Q: What are the two sequences?

A: The target is a DUF4939 domain-containing protein from Astatotilapia calliptera, possibly just one domain of it: LEGDSSHPAPQETLAAATAGPSSAATPSSDGPLPSPEPFTGETEKCSGFLAQCSLIFCEQRRFHNNDGAKIAFFVQMLRDRALKWAQVVLNSDPEISFERFVASFKTVFNREECHM

The starting design is an 87-residue minibinder: NKLAKRLIKYQKKNYDKLAKIIKKGDTDKLKDIVEEVKEEDSDDDDDEDEIEDIVMMLRGIILVLSRKLGGKEVVNKMIKFNKELAQ

Co-folded model of the target and the binder:
């Protein structure tokens, strides 16, 4: 009526043959999302730049729980006065989290601060 | 760039002073400091774009140090002060 069988769990959940699980190596344009246009400090472009970076950080595992990688990528896309700002800020707190870095960035560059 | 290096040197030399002022939330003293730094560079030529850059960098220093050193109330106060500097 009833067979009692111990159940061995088959353990073939492993995707074999991944020679590098984080093979999305180049920050320039790997994956389905294009790199954001470099940000020079124009406040009207700030929200779009942030949105593009956010999508990339969500999509690519190399950024997961890795604030250093996020900051490095983010700064790599900065130009002109925005880059100068980032250099000064990172000197102020070299161990800054990405969350705090972006919060400070938004306060300075986000369009909602432009009031005339 | 030379402005960024200059601000980094200023910050290093004045870190303890800035830290104390920021921890107290003393925005009047911070305003005096911002004007002092602007005047040191505004005596040179080609001033107006440099002044905007100086203010932008100082805004960054103030925000980052307030989040590093201060509590929520200081951070909120510094965000408000920062927006006033953008005027």
């Amino acid at each position: 009526l009833e067979g009692d069988s111990s159940h061995p769990a088959p353990q073939e959940t492993l995707a074999a043959a991944t020679a590098g699980p984080s093979s999305a190596a180049t920050p320039s344009s790997d994956g389905p999302l294009p790199s954001p246009e470099p940000f020079t400090g124009e406040t009207e472009k700030c929200s779009g730049f942030l949105a593009q970076c956010s999508l990339i950080f969500c999509e690519q595992r190399r950024f997961h729980n890795n604030d250093g990688a996020k900051i490095a990528f983010f700064v790599q896309m900065l130009r002109d006065r925005a880059l100068k700002w980032a250099q000064v800020v990172l000197n102020s707190d070299p161990e800054i989290s990405f969350e705090r870095f972006v919060a400070s960035f938004k306060t300075v560059f986000n369009r909602e601060e432009c009031h005339m | 760039n030379k402005l960024a290096k200059r601000l980094i040197k200023y910050q290093k030399k004045n870190y303890d002073k800035l830290a104390k002022i920021i921890k107290k939330g003393d925005t009047d003293k911070l305003k005096d400091i911002v004007e002092e730094v602007k005047e040191e560079d505004s005596d040179d030529d080609d001033d107006e774009d440099e002044i905007e850059d100086i203010v932008m960098m100082l805004r960054g220093i103030i925000l980052v140090l307030s989040r590093k050193l201060g509590g929520k109330e200081v951070v909120n106060k510094m965000i408000k002060f920062n927006k006033e500097l953008a005027q």

Q: Where do they meet?

A: The binder's third helix, helped by its first, lies across the target's helical stretches from Arg81 to Ser92 and Arg100 to Glu113, and the loop between them. All structures and binding outcomes here are computed, with nothing measured experimentally.

Q: The first round mutates the binder's glutamine 11 to phenylalanine and arginine 67 to proline. What happens?

A: Predicted affinity is far lower, with no reliable pose. Gln11, in the first helix, hydrogen-bonded to target Ser92, and Arg67, in the third, to target Arg100 and Ser104. Phenylalanine's side chain cannot do this, and proline may distort the helix.

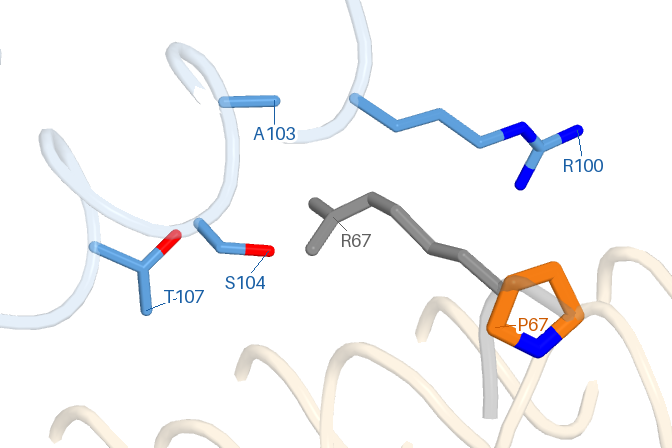
Arginine 67 to proline near target Arg100 and Ser104, with the old side chain gray, the new orange and target residues blue. Each close-up shows one of several predicted models, with close polar atoms joined by dashes; some don't hold up in repeat predictions, and the text doesn't count them.

Q: What about glycine 60 to tyrosine with arginine 67 to aspartate?

A: This ranks far worse, and its placement is uncertain. Gly60, in the third helix, grazed target Trp85 and Val89, so tyrosine may not fit. Aspartate also lacks arginine's reach.

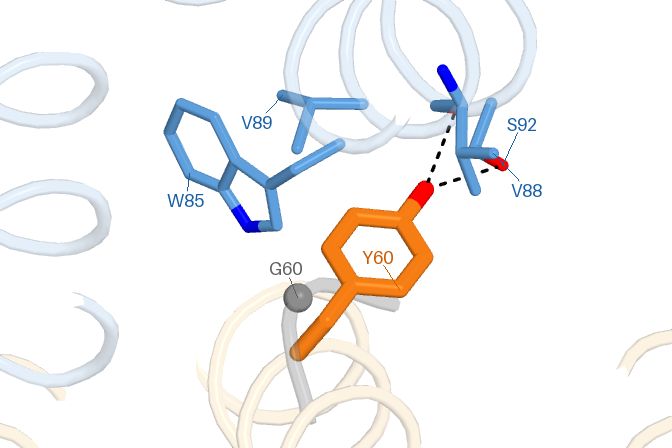
Glycine 60 to tyrosine near target Trp85, Val88 and Val89.

Q: And aspartate 49 to glutamate with valine 64 to threonine?

A: The pair is predicted to improve binding and becomes the running best. Both lie in the third helix. Residue 49 still only brushes target Arg81. Thr64 keeps valine's contacts with target Val89, Ser92 and Asp93 but loses Ile96. Its hydroxyl may suit this partly polar spot, though neither mutation is isolated.

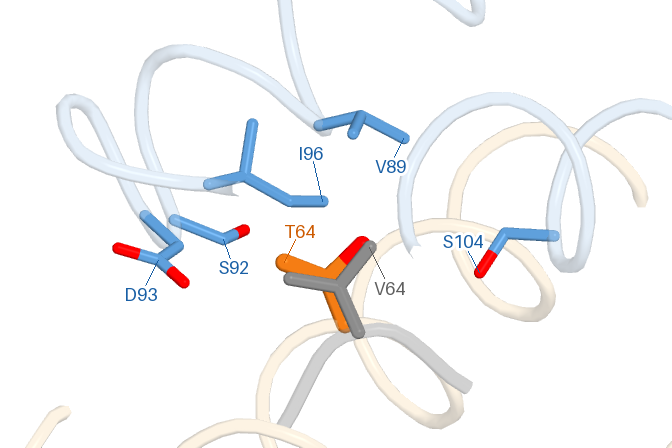
Valine 64 to threonine near target Val89, Ser92 and Asp93.

Q: From there, methionine 57 to lysine and arginine 59 to glutamine?

A: Predicted binding is badly impaired, without a dependable pose. In the third helix, Met57 rested against target Lys84 and Val88, where added positive charge is probably unwelcome. Glutamine may fall short of Arg59's hydrogen bond to the target's Thr107 backbone.

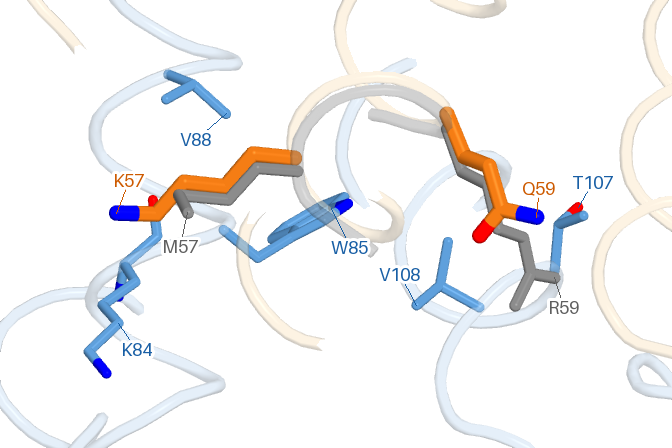
Methionine 57 to lysine and arginine 59 to glutamine, overlaid on the earlier pose near target Lys84 and Thr107.

Q: Glutamine 11 to lysine with arginine 67 to tyrosine?

A: Predicted affinity is higher, so both carry forward into the running best. Lys11 gives up a hydrogen bond to target Ser92, keeps one to Asn91 and lies against both. Tyr67 loses arginine's hydrogen bonds but still meets target Arg100, perhaps easing repulsion between like charges. Either could be responsible.

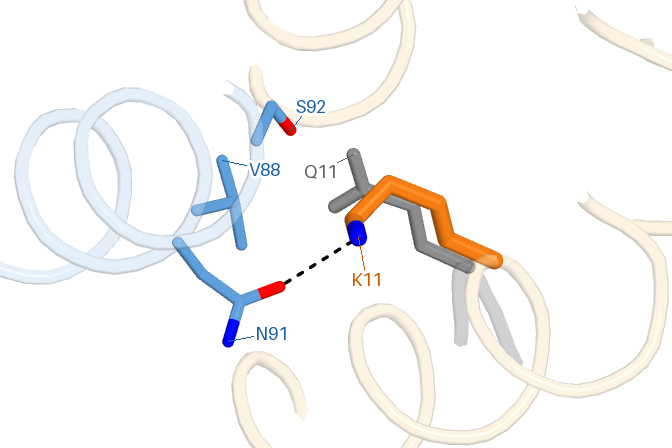
Glutamine 11 to lysine near target Asn91 and Ser92.

Q: How do glutamate 52 to aspartate and leucine 65 to methionine fare?

A: They rank far worse. In the third helix, residue 52 stays marginal to target Arg81, while Met65 loses leucine's contact with target Ser92. Lys11 also leaves target Asn91, suggesting this edge loosens.

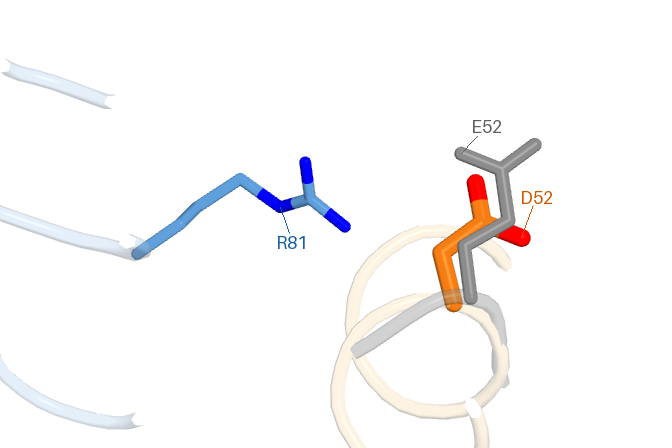
Glutamate 52 to aspartate beside target Arg81.

Q: In the first helix, alanine 4 to valine and isoleucine 8 to threonine?

A: Predicted affinity is about the same, so neither is kept. Val4 fills out against target Lys84, Gln87 and Val88, which alanine only skimmed. Thr8 loses target Val88 but gains a hydrogen bond to Asn91. These shifts may cancel.

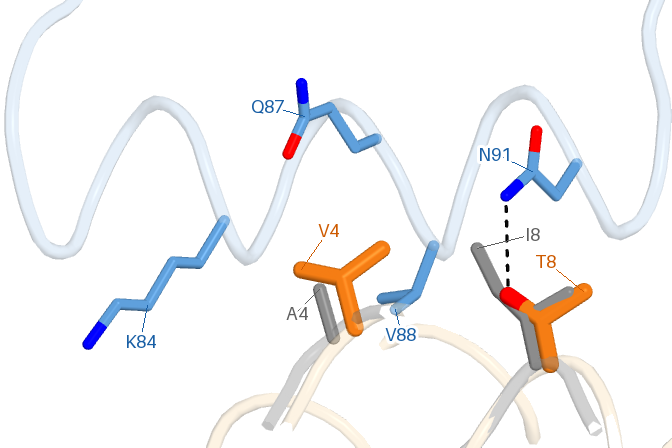
Alanine 4 to valine and isoleucine 8 to threonine near target Lys84, Gln87, Val88 and Asn91.

Q: Methionine 57 to leucine with isoleucine 61 to valine?

A: The design ranks worse. Leu57 adds contact with target Trp85, but its shorter third-helix neighbor Val61 hardly reaches target Val88, which Ile8 also leaves. Poorer burial of that valine may be the cost.

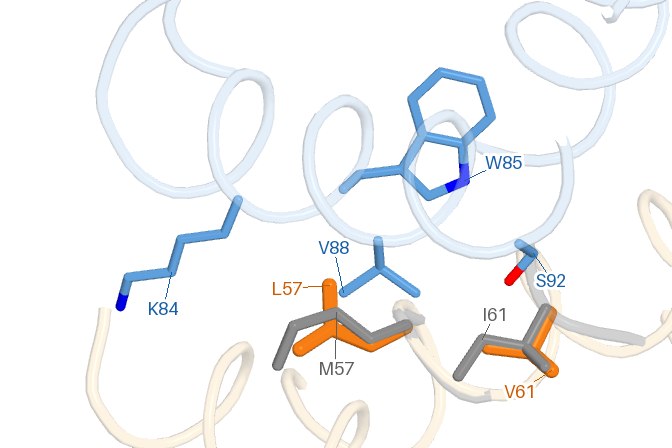
Methionine 57 to leucine and isoleucine 61 to valine near target Trp85 and Val88.

Q: Lysine 11 to phenylalanine and arginine 59 to leucine?

A: These are predicted to impair binding severely, leaving no trustworthy pose. Neither new side chain can supply the former hydrogen bonds to target Asn91 and Thr107.

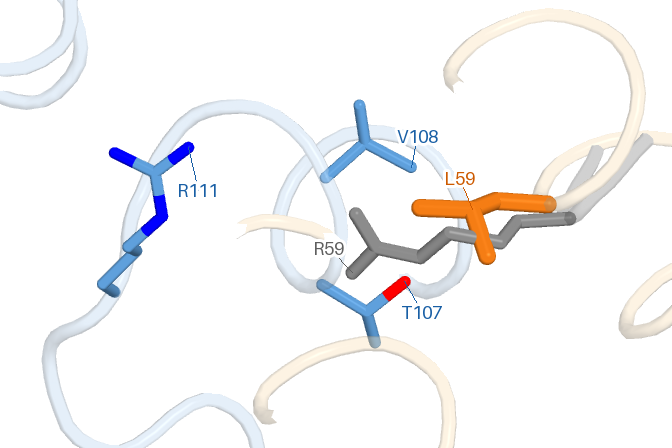
Arginine 59 to leucine near target Thr107, Val108 and Arg111.

Q: What comes of glutamate 52 to methionine with tyrosine 67 to glutamate?

A: Predicted affinity drops sharply, and the pose is unresolved. Methionine removes a negative charge near target Arg81. Glutamate might be expected to attract target Arg100, but may lack the ring's packing surface.

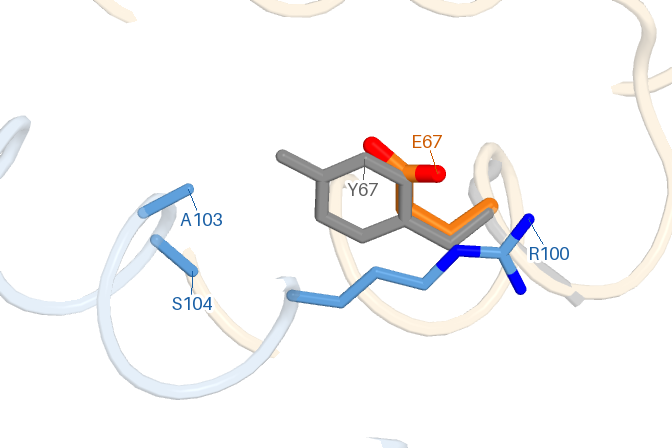
Tyrosine 67 to glutamate, overlaid on the earlier pose near target Arg100.

Q: Arginine 59 to alanine and threonine 64 to alanine?

A: The ranking is much worse. Ala59 loses the bond to target Thr107 and scarcely meets Val108, while Ala64 only skims target Val89, Ser92 and Asp93. Both look too short.

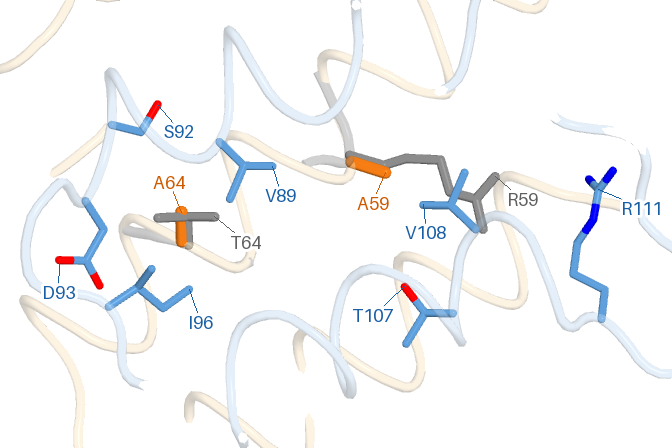
Arginine 59 to alanine and threonine 64 to alanine near target Val89, Ser92, Thr107 and Val108.

Q: Aspartate 53 to glutamate with methionine 56 to alanine?

A: Predicted affinity is far lower, with no settled pose. In the third helix, Asp53 formed salt bridges with target Arg81 and Lys84, and Met56 nestled against target Trp85, Val108 and Phe109. Glutamate preserves the charge, so the lost hydrophobic bulk is the likelier cause.

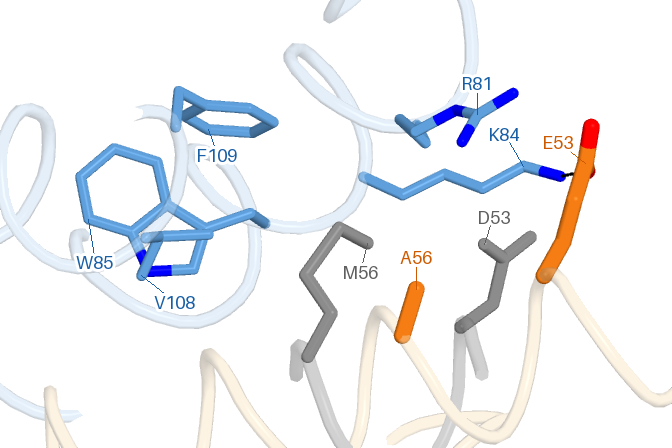
Aspartate 53 to glutamate and methionine 56 to alanine near target Arg81, Trp85 and Phe109.

Q: Lysine 11 to phenylalanine, this time with glycine 60 to alanine?

A: The pair is predicted to impair binding. Phe11 holds no stable contact where lysine met target Asn91 and Ser92. Ala60 presses against target Trp85, but Met57, Arg59 and Thr64 lose contacts, perhaps because the methyl group pushes their helix outward.

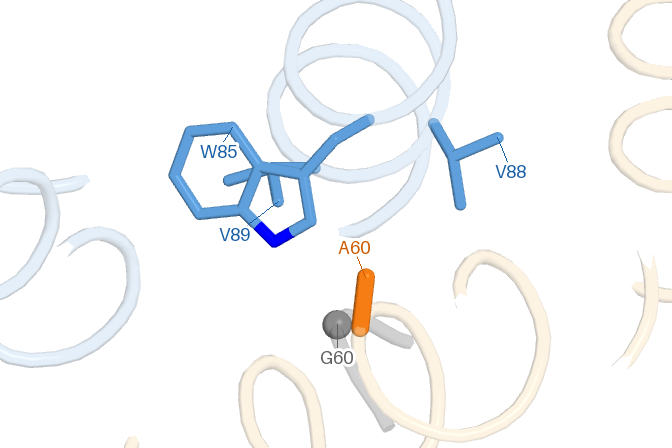
Glycine 60 to alanine near target Trp85, Val88 and Val89.

Q: And isoleucine 8 to asparagine with glycine 60 to alanine?

A: That ranks far worse. Ala60 again meets target Trp85, but Asn8 abandons target Val88 and Lys11 loses target Asn91 and Ser92. The first helix seems to lose its hold.

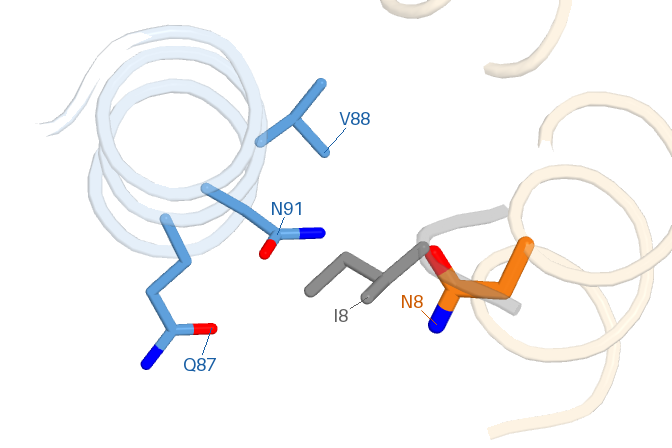
Isoleucine 8 to asparagine near target Val88 and Asn91.

Q: Lysine 11 to phenylalanine with leucine 63 to methionine?

A: Predicted affinity is much lower. Phe11 touches target Ser92 but loses the Asn91 hydrogen bond. In the third helix, Met63 only grazes target Ser104, where leucine sat snugly. Both losses may contribute.

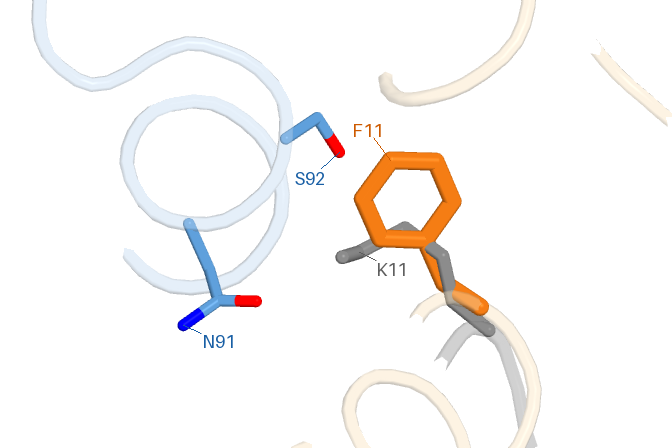
Lysine 11 to phenylalanine near target Asn91 and Ser92.

Q: Isoleucine 8 to lysine and lysine 68 to valine?

A: They rank far worse and yield no convincing pose. Lys8 would bring charge to the target's hydrophobic Val88. In the third helix, Val68 removes a positive side chain that lay against target Asp93.

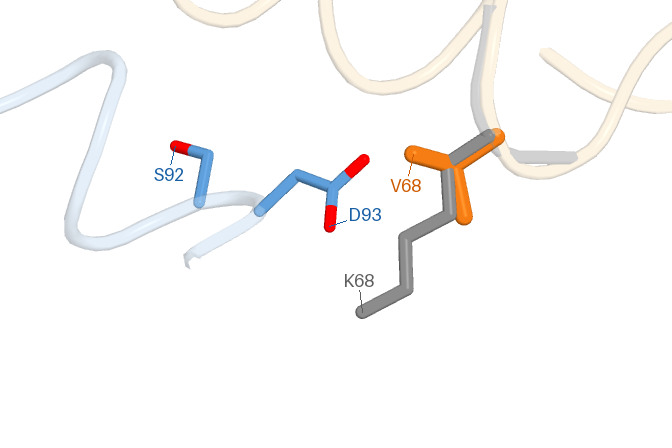
Lysine 68 to valine, overlaid on the earlier pose near target Ser92 and Asp93.

Q: Aspartate 53 to methionine with isoleucine 61 to phenylalanine?

A: Predicted binding is heavily impaired, and the placement is unclear. Methionine cannot form salt bridges with target Arg81 and Lys84, and phenylalanine may crowd target Val88, where isoleucine fitted.

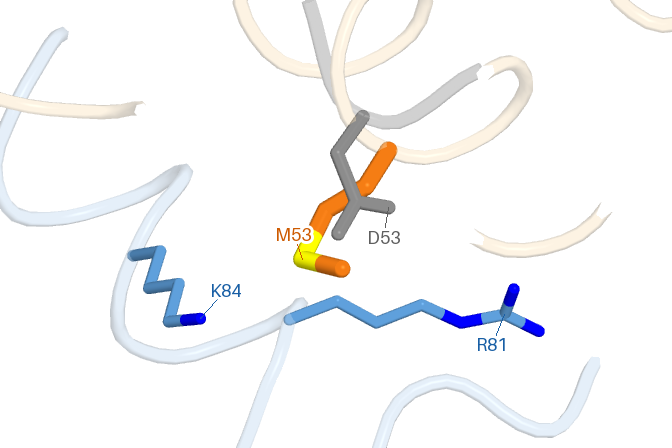
Aspartate 53 to methionine near target Arg81 and Lys84.

Q: Lysine 11 to leucine and threonine 64 to alanine?

A: The design ranks much worse, with no firm pose. Leucine forfeits the hydrogen bond to target Asn91, and alanine probably leaves a gap beside target Val89.

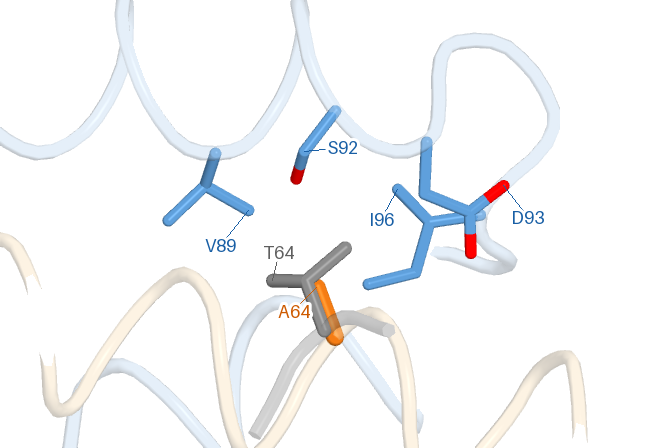
Threonine 64 to alanine near target Val89, Ser92 and Asp93.

Q: Asparagine 1 to aspartate with glycine 60 to asparagine?

A: Predicted affinity is far lower, and no pose is credible. Asn1, at the binder's tip, only brushed target Lys84 and Gln87. The likelier problem is polar bulk replacing glycine beside target Trp85 and Val89.

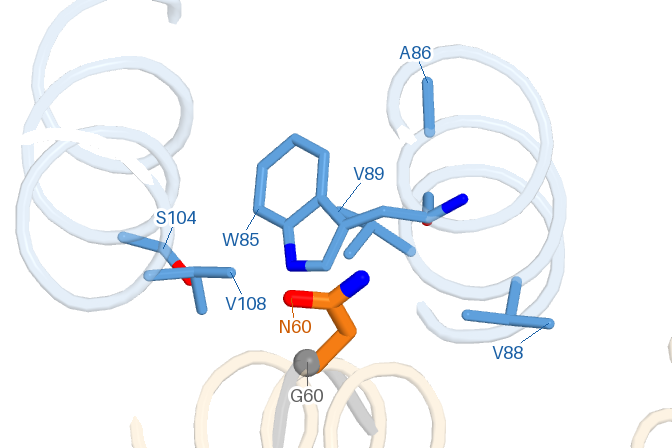
Glycine 60 to asparagine, overlaid on the earlier pose near target Trp85 and Val89.

Q: Which design is best overall?

A: The fifth round's, carrying Lys11, Glu49, Thr64 and Tyr67. It ranks far better than the start, with a confidently predicted interface: NKLAKRLIKYKKKNYDKLAKIIKKGDTDKLKDIVEEVKEEDSDDDDDEEEIEDIVMMLRGIILTLSYKLGGKEVVNKMIKFNKELAQ

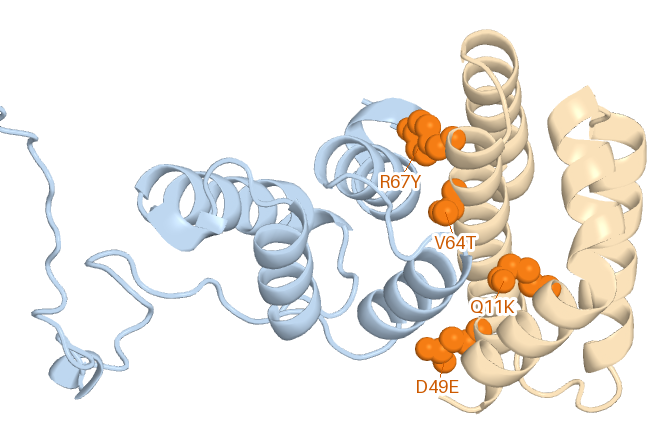
The final complex, with the target pale blue, the binder pale orange and side chains that differ from the start as orange spheres.

Q: What does this target want from a binder?

A: Mutations came in pairs, so single-position preferences are inferences. The predictions favor a hydrophobic center, with binder Met56 against target Trp85 and Phe109, Met57 and Ile61 over target Val88, and Gly60 leaving room for close approach. Binder Ile8, Leu63 and Leu65 extend the packing.

Around that center they favor polar partners: binder Asp53 for target Arg81 and Lys84, Arg59 for the Thr107 backbone, Lys11 for Asn91 and Lys68 near Asp93. Binder Thr64 suits the partly polar spot by target Ser92, and Tyr67 offers a ring to target Arg100.

They disfavor enlarging binder position 60, shrinking 56, 59 or 64 to alanine, hydrophobic side chains at 11, lysine at 8 or 57, and proline or acidic residues at 67.